A binder for this site has to satisfy two kinds of chemistry at once. The target offers exposed greasy surface, aromatic rings and prolines that would rather be covered than face water. Close beside it lies a run of acidic side chains, which welcome positive charge and repel negative charge. How should a small helical protein divide its own side chains between the two?

The target is a peptidase S24/S26A/S26B/S26C domain-containing protein from Streptococcus. Everything said here about structure and binding is computed; no assay stands behind it.

The target's sequence: MSKEIREKDHRKQIVKQDKRPTKRVSIYAKADAQGFELSEVPVDCLDYPVPIPVHDIAFKVVGDSLQPSFFDDEVIFVIKDSILRTGDICIVQLKCQYHVMKVSQNRDNGDILLNSLNSSKVPNTLSEKDDFTIFGKVVLM

The 64-residue binder we begin with, our first template: DIAYLKYEFYKALNKGRPYFETNPRLFELAKEVNARLKQGDIEGAREYLREFRRELERVLEAAQ

Predicted structure:
Amino acid sequence: MSKEIREKDHRKQIVKQDKRPTKRVSIYAKADAQGFELSEVPVDCLDYPVPIPVHDIAFKVVGDSLQPSFFDDEVIFVIKDSILRTGDICIVQLKCQYHVMKVSQNRDNGDILLNSLNSSKVPNTLSEKDDFTIFGKVVLM
Amino acid sequence: DIAYLKYEFYKALNKGRPYFETNPRLFELAKEVNARLKQGDIEGAREYLREFRRELERVLEAAQ
């Protein structure tokens, strides 16, 4: 006689259905309000629950300096070649560093402004006269 | 599992962030969820996340 009792007692308690779907996400920077460097190779990888936004690159927030917009350990998903509108959050390159900034518009002359998410950090505000490059747009889940 | 709890919190944050400046209780609840997650207090984080979601629902309905 086979081991039917053993299979019945053990296998019916095994639940294989609790595995939630994840996607591997590579992290290319540790972001804060002071500015950060972009790595050419992942500095971290994690299994992230799905769905997540379509993105070209991801960063991880470290510390509290981006509050209230982003909390510590939060993943920032970035897409390139996107239209920016007032209120959007973007990543800009200024010299050798990258910064998380918010898009606004000067009401008096219509100029586009970029504001730091932490007013105590430099650069606090960028305008069209400043020498920066838009790296990408932050996309929210 | 802490990863899924963080994921759910961050999704709720995306909806709540525009209201933090004008709704201090909402922001305080978000900070409590974050603090509990940093401490590894999973059950505390879940409880504050429930409170955060309830307050967010009130704020969103009031904004309509």

In the starting model, helix 1 of the binder carries Tyr4, Lys6, Tyr7, Tyr10, Leu13, Asn14 and Arg17, and helix 2 adds Phe27, Ala30, Lys31 and Asn34. The target's Phe71 is a shared greasy landmark for both helices, while its Asp73 and Glu74 pair with the binder's Lys6 and Arg17. Whenever a variant is predicted to bind better than the template, it becomes the next template.

If tyrosine 10 to phenylalanine were the only difference from the template, would binding remain the same? No, it is predicted to increase. Tyr10, on helix 1, lies against the target's Glu74; Phe10 lies against both Asp73 and Glu74, and the binder's Lys38 now also rests on Asp72. The lost hydroxyl made no hydrogen bond to the target, so shedding a polar group that had no partner may be what helps. This variant becomes the template.

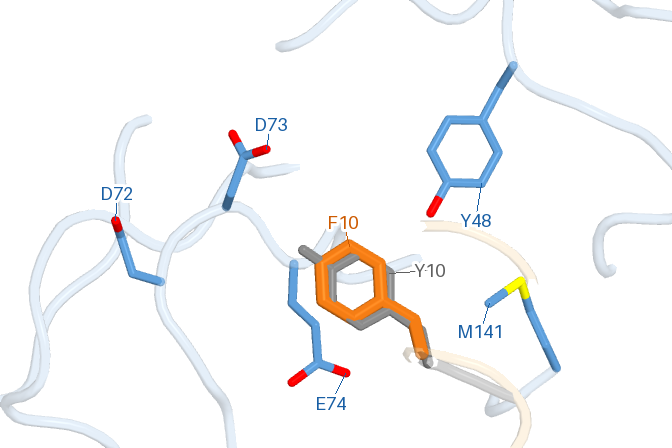
Tyrosine 10 to phenylalanine, with the old side chain in gray, the new one in orange and target residues, including Asp73 and Glu74, in blue. Only one of the repeated predictions is pictured each time, with dashes for its possible hydrogen bonds; the text goes by what most predictions agree on, which may be fewer bonds.

Does asparagine 14 to arginine hurt the binder's binding? Yes, it is predicted to hurt. Asn14 touches the target's Leu140 and its side chain hydrogen-bonds to the backbone of Met141. Arg14 instead bonds to Tyr48 and rests on Met141, while the binder's Tyr7 loses its contact with Tyr48 and its bonds to the backbone of Val50 and Pro51. Arginine is much larger, and may fit poorly with the surroundings as they stand. The template keeps Asn14.

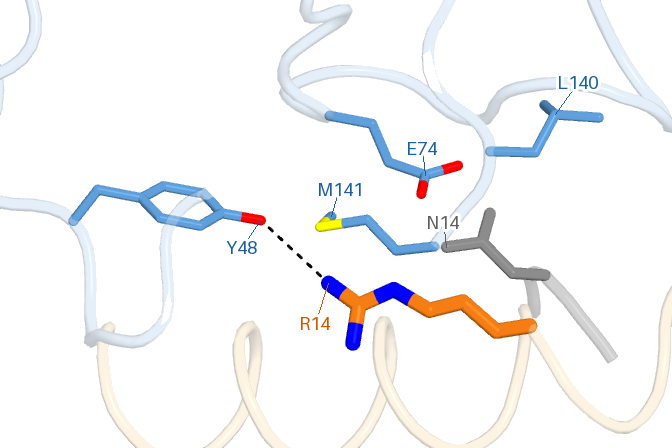
Asparagine 14 to arginine, shown with the target's Tyr48, Glu74, Leu140 and Met141.

Would lysine 38 to aspartate leave the binder binding the target any differently from the template? Yes, more weakly, according to the prediction. Lys38, on helix 2, forms salt bridges with the target's Asp64 and Asp72. Asp38 ends both and sets a negative charge near Asp72, so repulsion probably replaces attraction. Lys38 stays in the template.

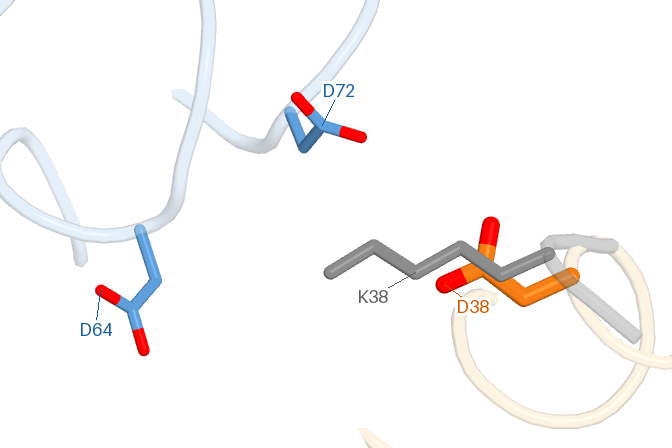
Lysine 38 to aspartate, beside the target's Asp64 and Asp72.

Predict the consequence for target engagement of three mutations together: tyrosine 4 to phenylalanine, asparagine 14 to arginine and lysine 31 to arginine. Probably much weaker engagement. Phe4 still lies against the target's Arg20 and Arg14 against Met141, but Arg31 only grazes Gln67 and Phe71, where Lys31 had rested on Phe71. Tyr7 also loses its contacts with Pro51 and Met141. The loosened grip around Tyr7 may contribute, though no single mutation can be blamed. The template is unchanged.

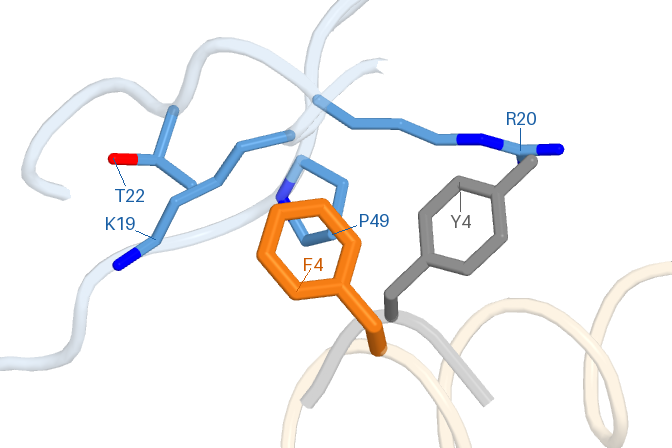
Tyrosine 4 to phenylalanine, near the target's Lys19, Arg20, Thr22 and Pro49.

If leucine 13 to isoleucine, alanine 30 to serine and asparagine 34 to leucine were the only differences from the template, would binding remain the same? No, it is predicted to decrease. All three new side chains still touch the target's Phe71, and Phe27 gains Gln67. Elsewhere, Lys31 lets go of Phe71 and Lys38 loses its salt bridge with Asp64. That lost charge pairing may matter more than the greasy contacts that were kept. The template stands.

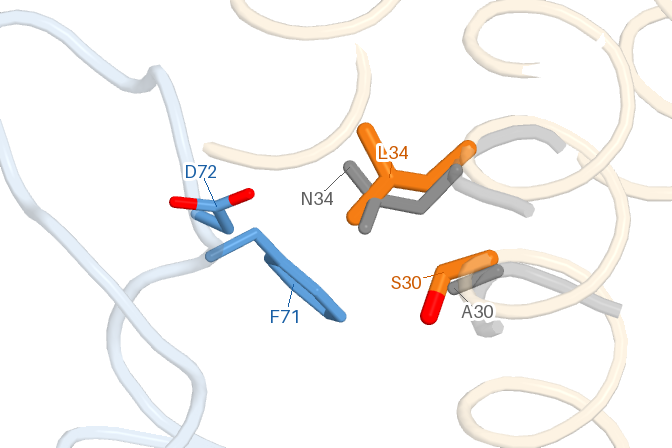
Asparagine 34 to leucine and alanine 30 to serine, around the target's Phe71 and Asp72.

Do alanine 30 to asparagine and lysine 38 to asparagine, made together, hurt the binder's binding? Yes, the prediction is a severe loss. The binder no longer settles into a dependable position, so new contacts cannot be read. In the template, Ala30 sits against the target's Phe71 and Lys38 pairs with Asp64 and Asp72. Asparagine is polar at the first site and uncharged at the second, a plausible mismatch with both. The template is kept.

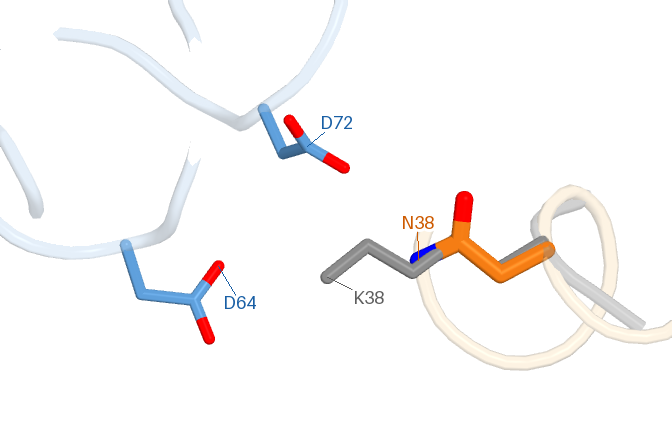
Lysine 38 to asparagine, with the variant laid onto the earlier design's pose near the target's Asp64 and Asp72.

Would tyrosine 4 to histidine, phenylalanine 10 to histidine and lysine 38 to glutamate leave the binder binding the target any differently from the template? Yes, far more weakly, by prediction. Again the modelled placement is too uncertain to show what replaces the old contacts: Tyr4 on the target's Arg20, Phe10 on Asp73 and Glu74, and Lys38 with its acidic partners. Glutamate 38 would bring negative charge to an acidic patch, a likely part of the trouble. None of the three is carried forward.

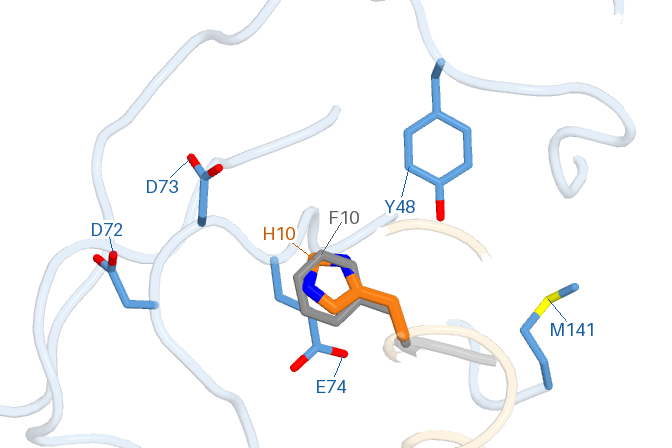
Phenylalanine 10 to histidine, with the target's Tyr48, Asp72, Asp73, Glu74 and Met141.

Predict the consequence of tyrosine 7 to asparagine for target engagement. Probably no real change in engagement. That may surprise you: Tyr7 touches the target's Tyr48, Pro49, Val50, Pro51 and Met141 and hydrogen-bonds to the backbone of Val50 and Pro51, while Asn7 keeps only Pro49. Other binder residues shift, however. Phe9 reaches Phe71 and Asn34 bonds to Asp64, gains that may offset the losses. With no clear advantage, the variant is set aside and Tyr7 remains.

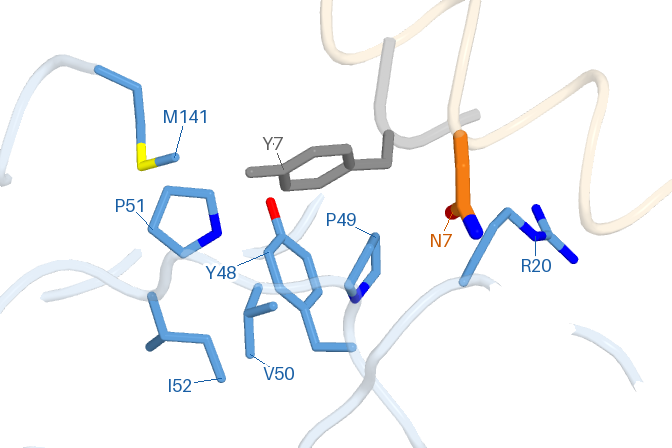
Tyrosine 7 to asparagine, among target residues including Tyr48, Pro49, Val50, Pro51 and Met141.

If alanine 3 to arginine, phenylalanine 20 to tyrosine and asparagine 34 to tyrosine were the only differences from the template, would binding remain the same? No, it is predicted to decrease. There are gains: Arg3 hydrogen-bonds to the backbone of the target's Asp47, and Tyr34 adds contact and a hydrogen bond with Asp72. But Tyr20 drops Phe71, Asn14 loses its bond to Met141, and Lys38 loses both its bridge to Asp64 and its contact with Asp72. Bulk at position 34 may crowd Lys38. The template does not change.

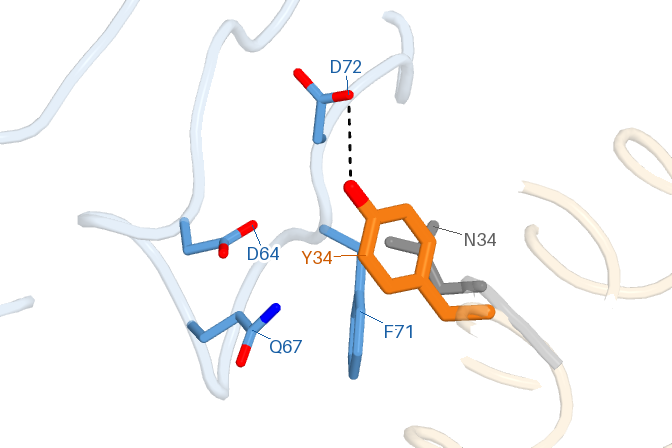
Asparagine 34 to tyrosine, near the target's Asp64, Gln67, Phe71 and Asp72.

Do phenylalanine 10 to arginine, leucine 13 to alanine and asparagine 14 to tryptophan together hurt the binder's binding? Yes, they are predicted to hurt it badly. No trustworthy arrangement emerges for this variant. What it puts at risk is Phe10 against the target's Asp73 and Glu74, Leu13 against Phe71, and Asn14 at Leu140 and Met141. Three changes of size or polarity on one helix may simply be too much at once, and their effects cannot be separated. The template holds.

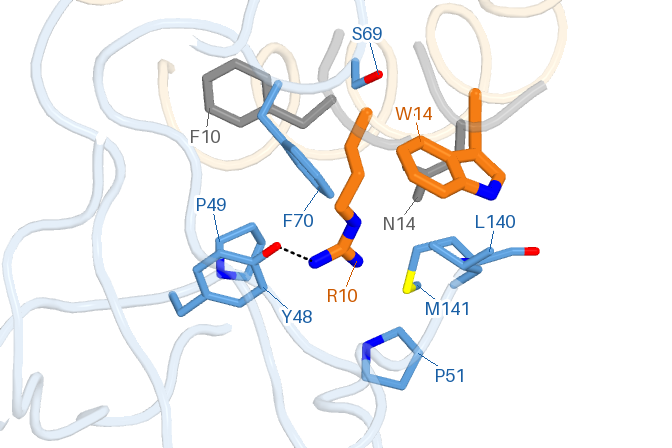
Phenylalanine 10 to arginine and asparagine 14 to tryptophan, with target residues including Tyr48, Leu140 and Met141.

Would tyrosine 4 to phenylalanine, asparagine 14 to arginine and asparagine 34 to serine leave the binder binding the target any differently from the template? Yes, more strongly, the prediction says. Yet the contacts do not explain it: Phe4 only skims the target's Arg20, Arg14 rests on Met141, Ser34 stays on Phe71, and Tyr7 loses its backbone hydrogen bonds and Pro51. Arginine 14 looked unfavorable alone, so its surroundings probably matter, perhaps including the smaller serine. All three mutations enter the template as a set.

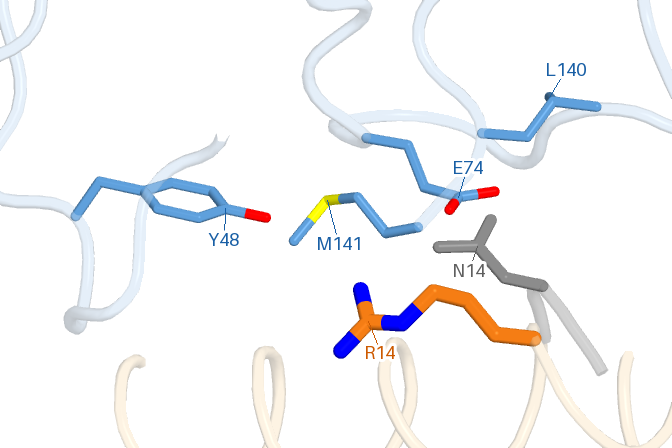
Asparagine 14 to arginine, with the target's Tyr48, Glu74, Leu140 and Met141.

Predict the consequence for target engagement of leucine 13 to glutamine, arginine 17 to tyrosine and phenylalanine 27 to arginine. Probably far weaker engagement. The binder's position becomes unreliable. The template has Leu13 on the target's Phe71, Phe27 on Pro68 and Phe71, and Arg17 bridged to Glu74 and bonded to the backbone of Ser69. The variant puts polar groups where greasy ones sat and removes a positive charge facing an acid, a likely double cost. The template is retained.

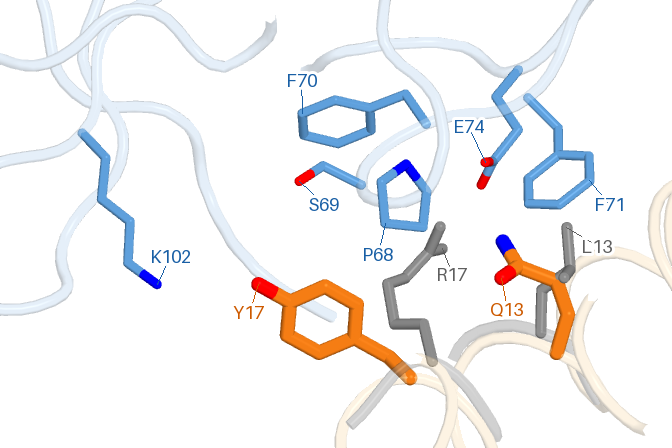
Arginine 17 to tyrosine and leucine 13 to glutamine, with the variant laid onto the earlier design's pose near the target's Ser69, Phe71 and Glu74.

If arginine 14 to lysine and lysine 31 to asparagine were the only differences from the template, would binding remain the same? No, it is predicted to decrease. Lys14 keeps the positive charge and still touches the target's Met141, and Asn31 even gains a hydrogen bond to Gln67. These contacts do not account for the decline, and the pair cannot be untangled. Arg14 and Lys31 both stay.

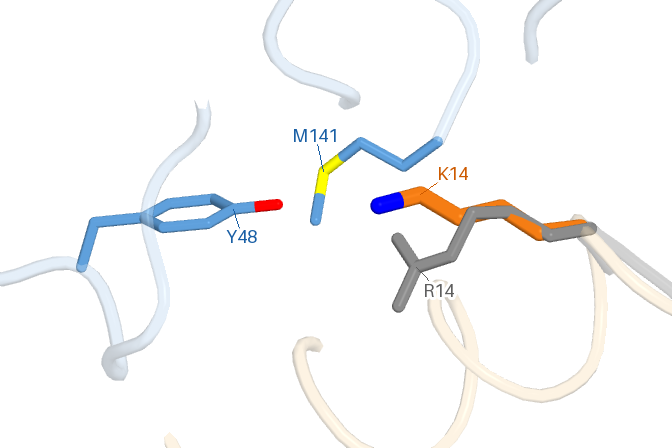
Arginine 14 to lysine, beside the target's Tyr48 and Met141.

Do phenylalanine 4 to leucine, lysine 6 to leucine and tyrosine 7 to tryptophan together hurt the binder's binding? No, predicted binding is essentially unchanged. Leu4 rests more firmly on the target's Arg20, and Trp7 still covers Tyr48 and Pro49, but Leu6 gives up the salt bridge with Asp73. Tryptophan, another large aromatic, probably stands in well for tyrosine; whether the other two changes cancel is unclear. The template carries on as it was.

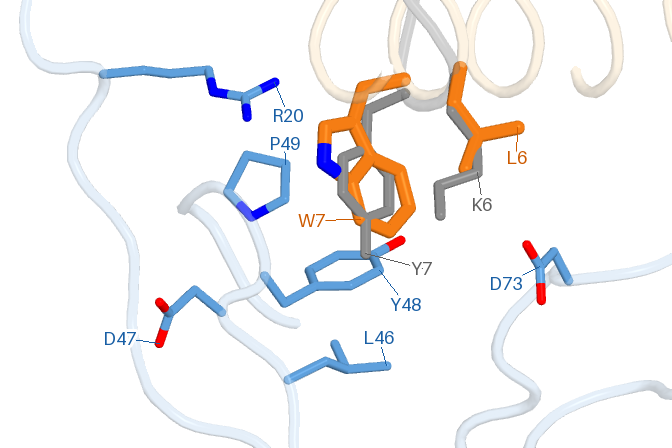
Tyrosine 7 to tryptophan and lysine 6 to leucine, with target residues including Tyr48, Pro49 and Asp73.

Would phenylalanine 9 to arginine and arginine 14 to isoleucine leave the binder binding the target any differently from the template? Yes, much more weakly, as predicted. The model gives no dependable docking to inspect. Phe9 had been lying against the target's Phe71, and Arg14 against Met141. Trading an aromatic ring for a charge beside Phe71 is a plausible cause, though the second mutation may share it. Neither is adopted.

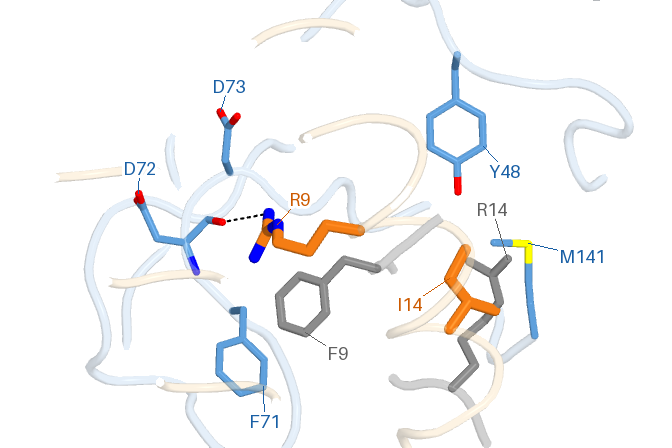
Arginine 14 to isoleucine and phenylalanine 9 to arginine, near target residues including Tyr48, Phe71 and Met141.

Predict the consequence of tyrosine 7 to leucine plus alanine 30 to glutamate for target engagement. Probably far weaker engagement. The binder loses any clear predicted seat on the target. Tyr7 had covered Tyr48 and Pro49, and Ala30 had nestled against Phe71. Glutamate is larger and charged, a poor match for that greasy ring, but leucine's share is unknown. Both original residues remain in the template.

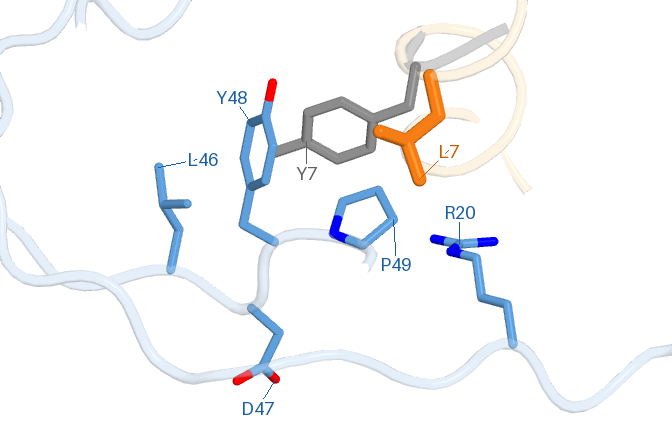
Tyrosine 7 to leucine, with the variant laid onto the earlier design's pose near the target's Tyr48 and Pro49.

If tyrosine 7 to methionine, lysine 31 to leucine and lysine 38 to histidine were the only differences from the template, would binding remain the same? No, it is predicted to decrease sharply. Once more the pose cannot be trusted. The template's Tyr7 lies on the target's Tyr48 and Pro49, Lys31 grazes Gln67 and Phe71, and Lys38 bridges to Asp64 while resting on Asp72. Histidine carries positive charge less dependably than lysine, which may weaken that pairing. The template is untouched.

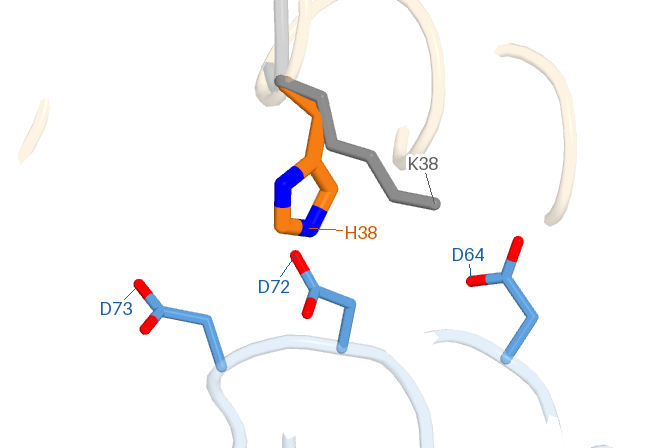
Lysine 38 to histidine, with the variant laid onto the earlier design's pose near the target's Asp64, Asp72 and Asp73.

Do aspartate 1 to serine and leucine 13 to alanine together hurt the binder's binding? No, they are predicted to help. Residue 1 has no steady contact before or after. Ala13 still touches the target's Phe71, Phe4 gains Thr22 and Pro49, and Arg14 hydrogen-bonds to the backbone of Ser69 as it leaves Met141. Arg17 gives up its own contacts with Ser69. The smaller alanine may let the helix settle differently, but the two mutations were not separated. Both are carried forward.

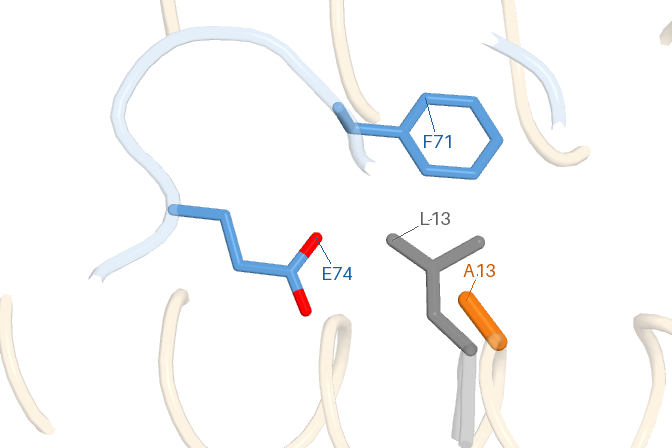
Leucine 13 to alanine, near the target's Phe71 and Glu74.

This last variant is the best design overall, and its predicted binding is far stronger than the starting binder's. It differs from the start by Ser1, Phe4, Phe10, Ala13, Arg14 and Ser34.

The final binder sequence: SIAFLKYEFFKAARKGRPYFETNPRLFELAKEVSARLKQGDIEGAREYLREFRRELERVLEAAQ

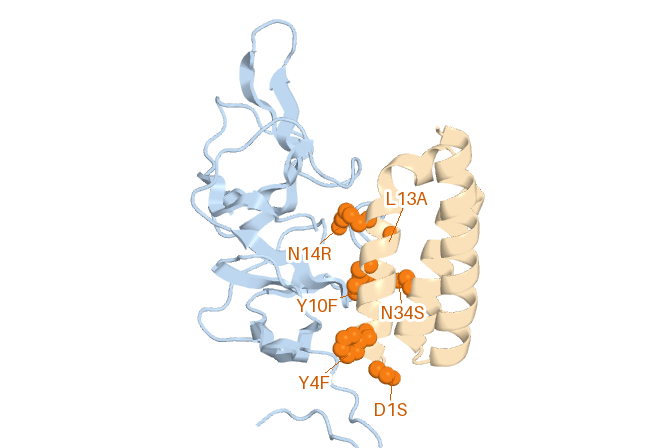
The whole final complex, with the target in pale blue, the binder in pale orange and the side chains that differ from the start as orange spheres.

What, then, does this target want from a binder? The predictions favor a greasy core around the target's Phe71 and Pro68, built from the binder's Phe9, Phe20 and Phe27, with small residues at 13, 30 and 34. Polar or charged replacements at 9, 27 and 30 appeared only in losing combinations, so they are best avoided, even though their separate costs are unknown. Leucine and tyrosine at 34 also fell in losing sets, while serine belonged to a winning one. Alanine 13 both lost and won, depending on its companions.

Around that core, the predictions favor positive charge facing the target's acids. Lys38 is the clearest case: aspartate alone weakened predicted binding, and asparagine, glutamate and histidine all appeared in variants that fared far worse. Arg14 and Arg17 serve Glu74 and Ser69 in the final model, but arginine 14 seems to need the right neighbors. Lys6 pairs with Asp73, yet a set lacking that bridge held even, so it looks useful rather than proven essential.

At position 10, phenylalanine is favored over tyrosine; histidine and arginine came only with heavy predicted losses. Position 7 is more forgiving: asparagine alone, and tryptophan in company, matched tyrosine, whereas leucine and methionine appeared in failing combinations. Above all, keep negative charge away from the acidic patch, keep polar groups off Phe71, and judge each mutation in the company it keeps.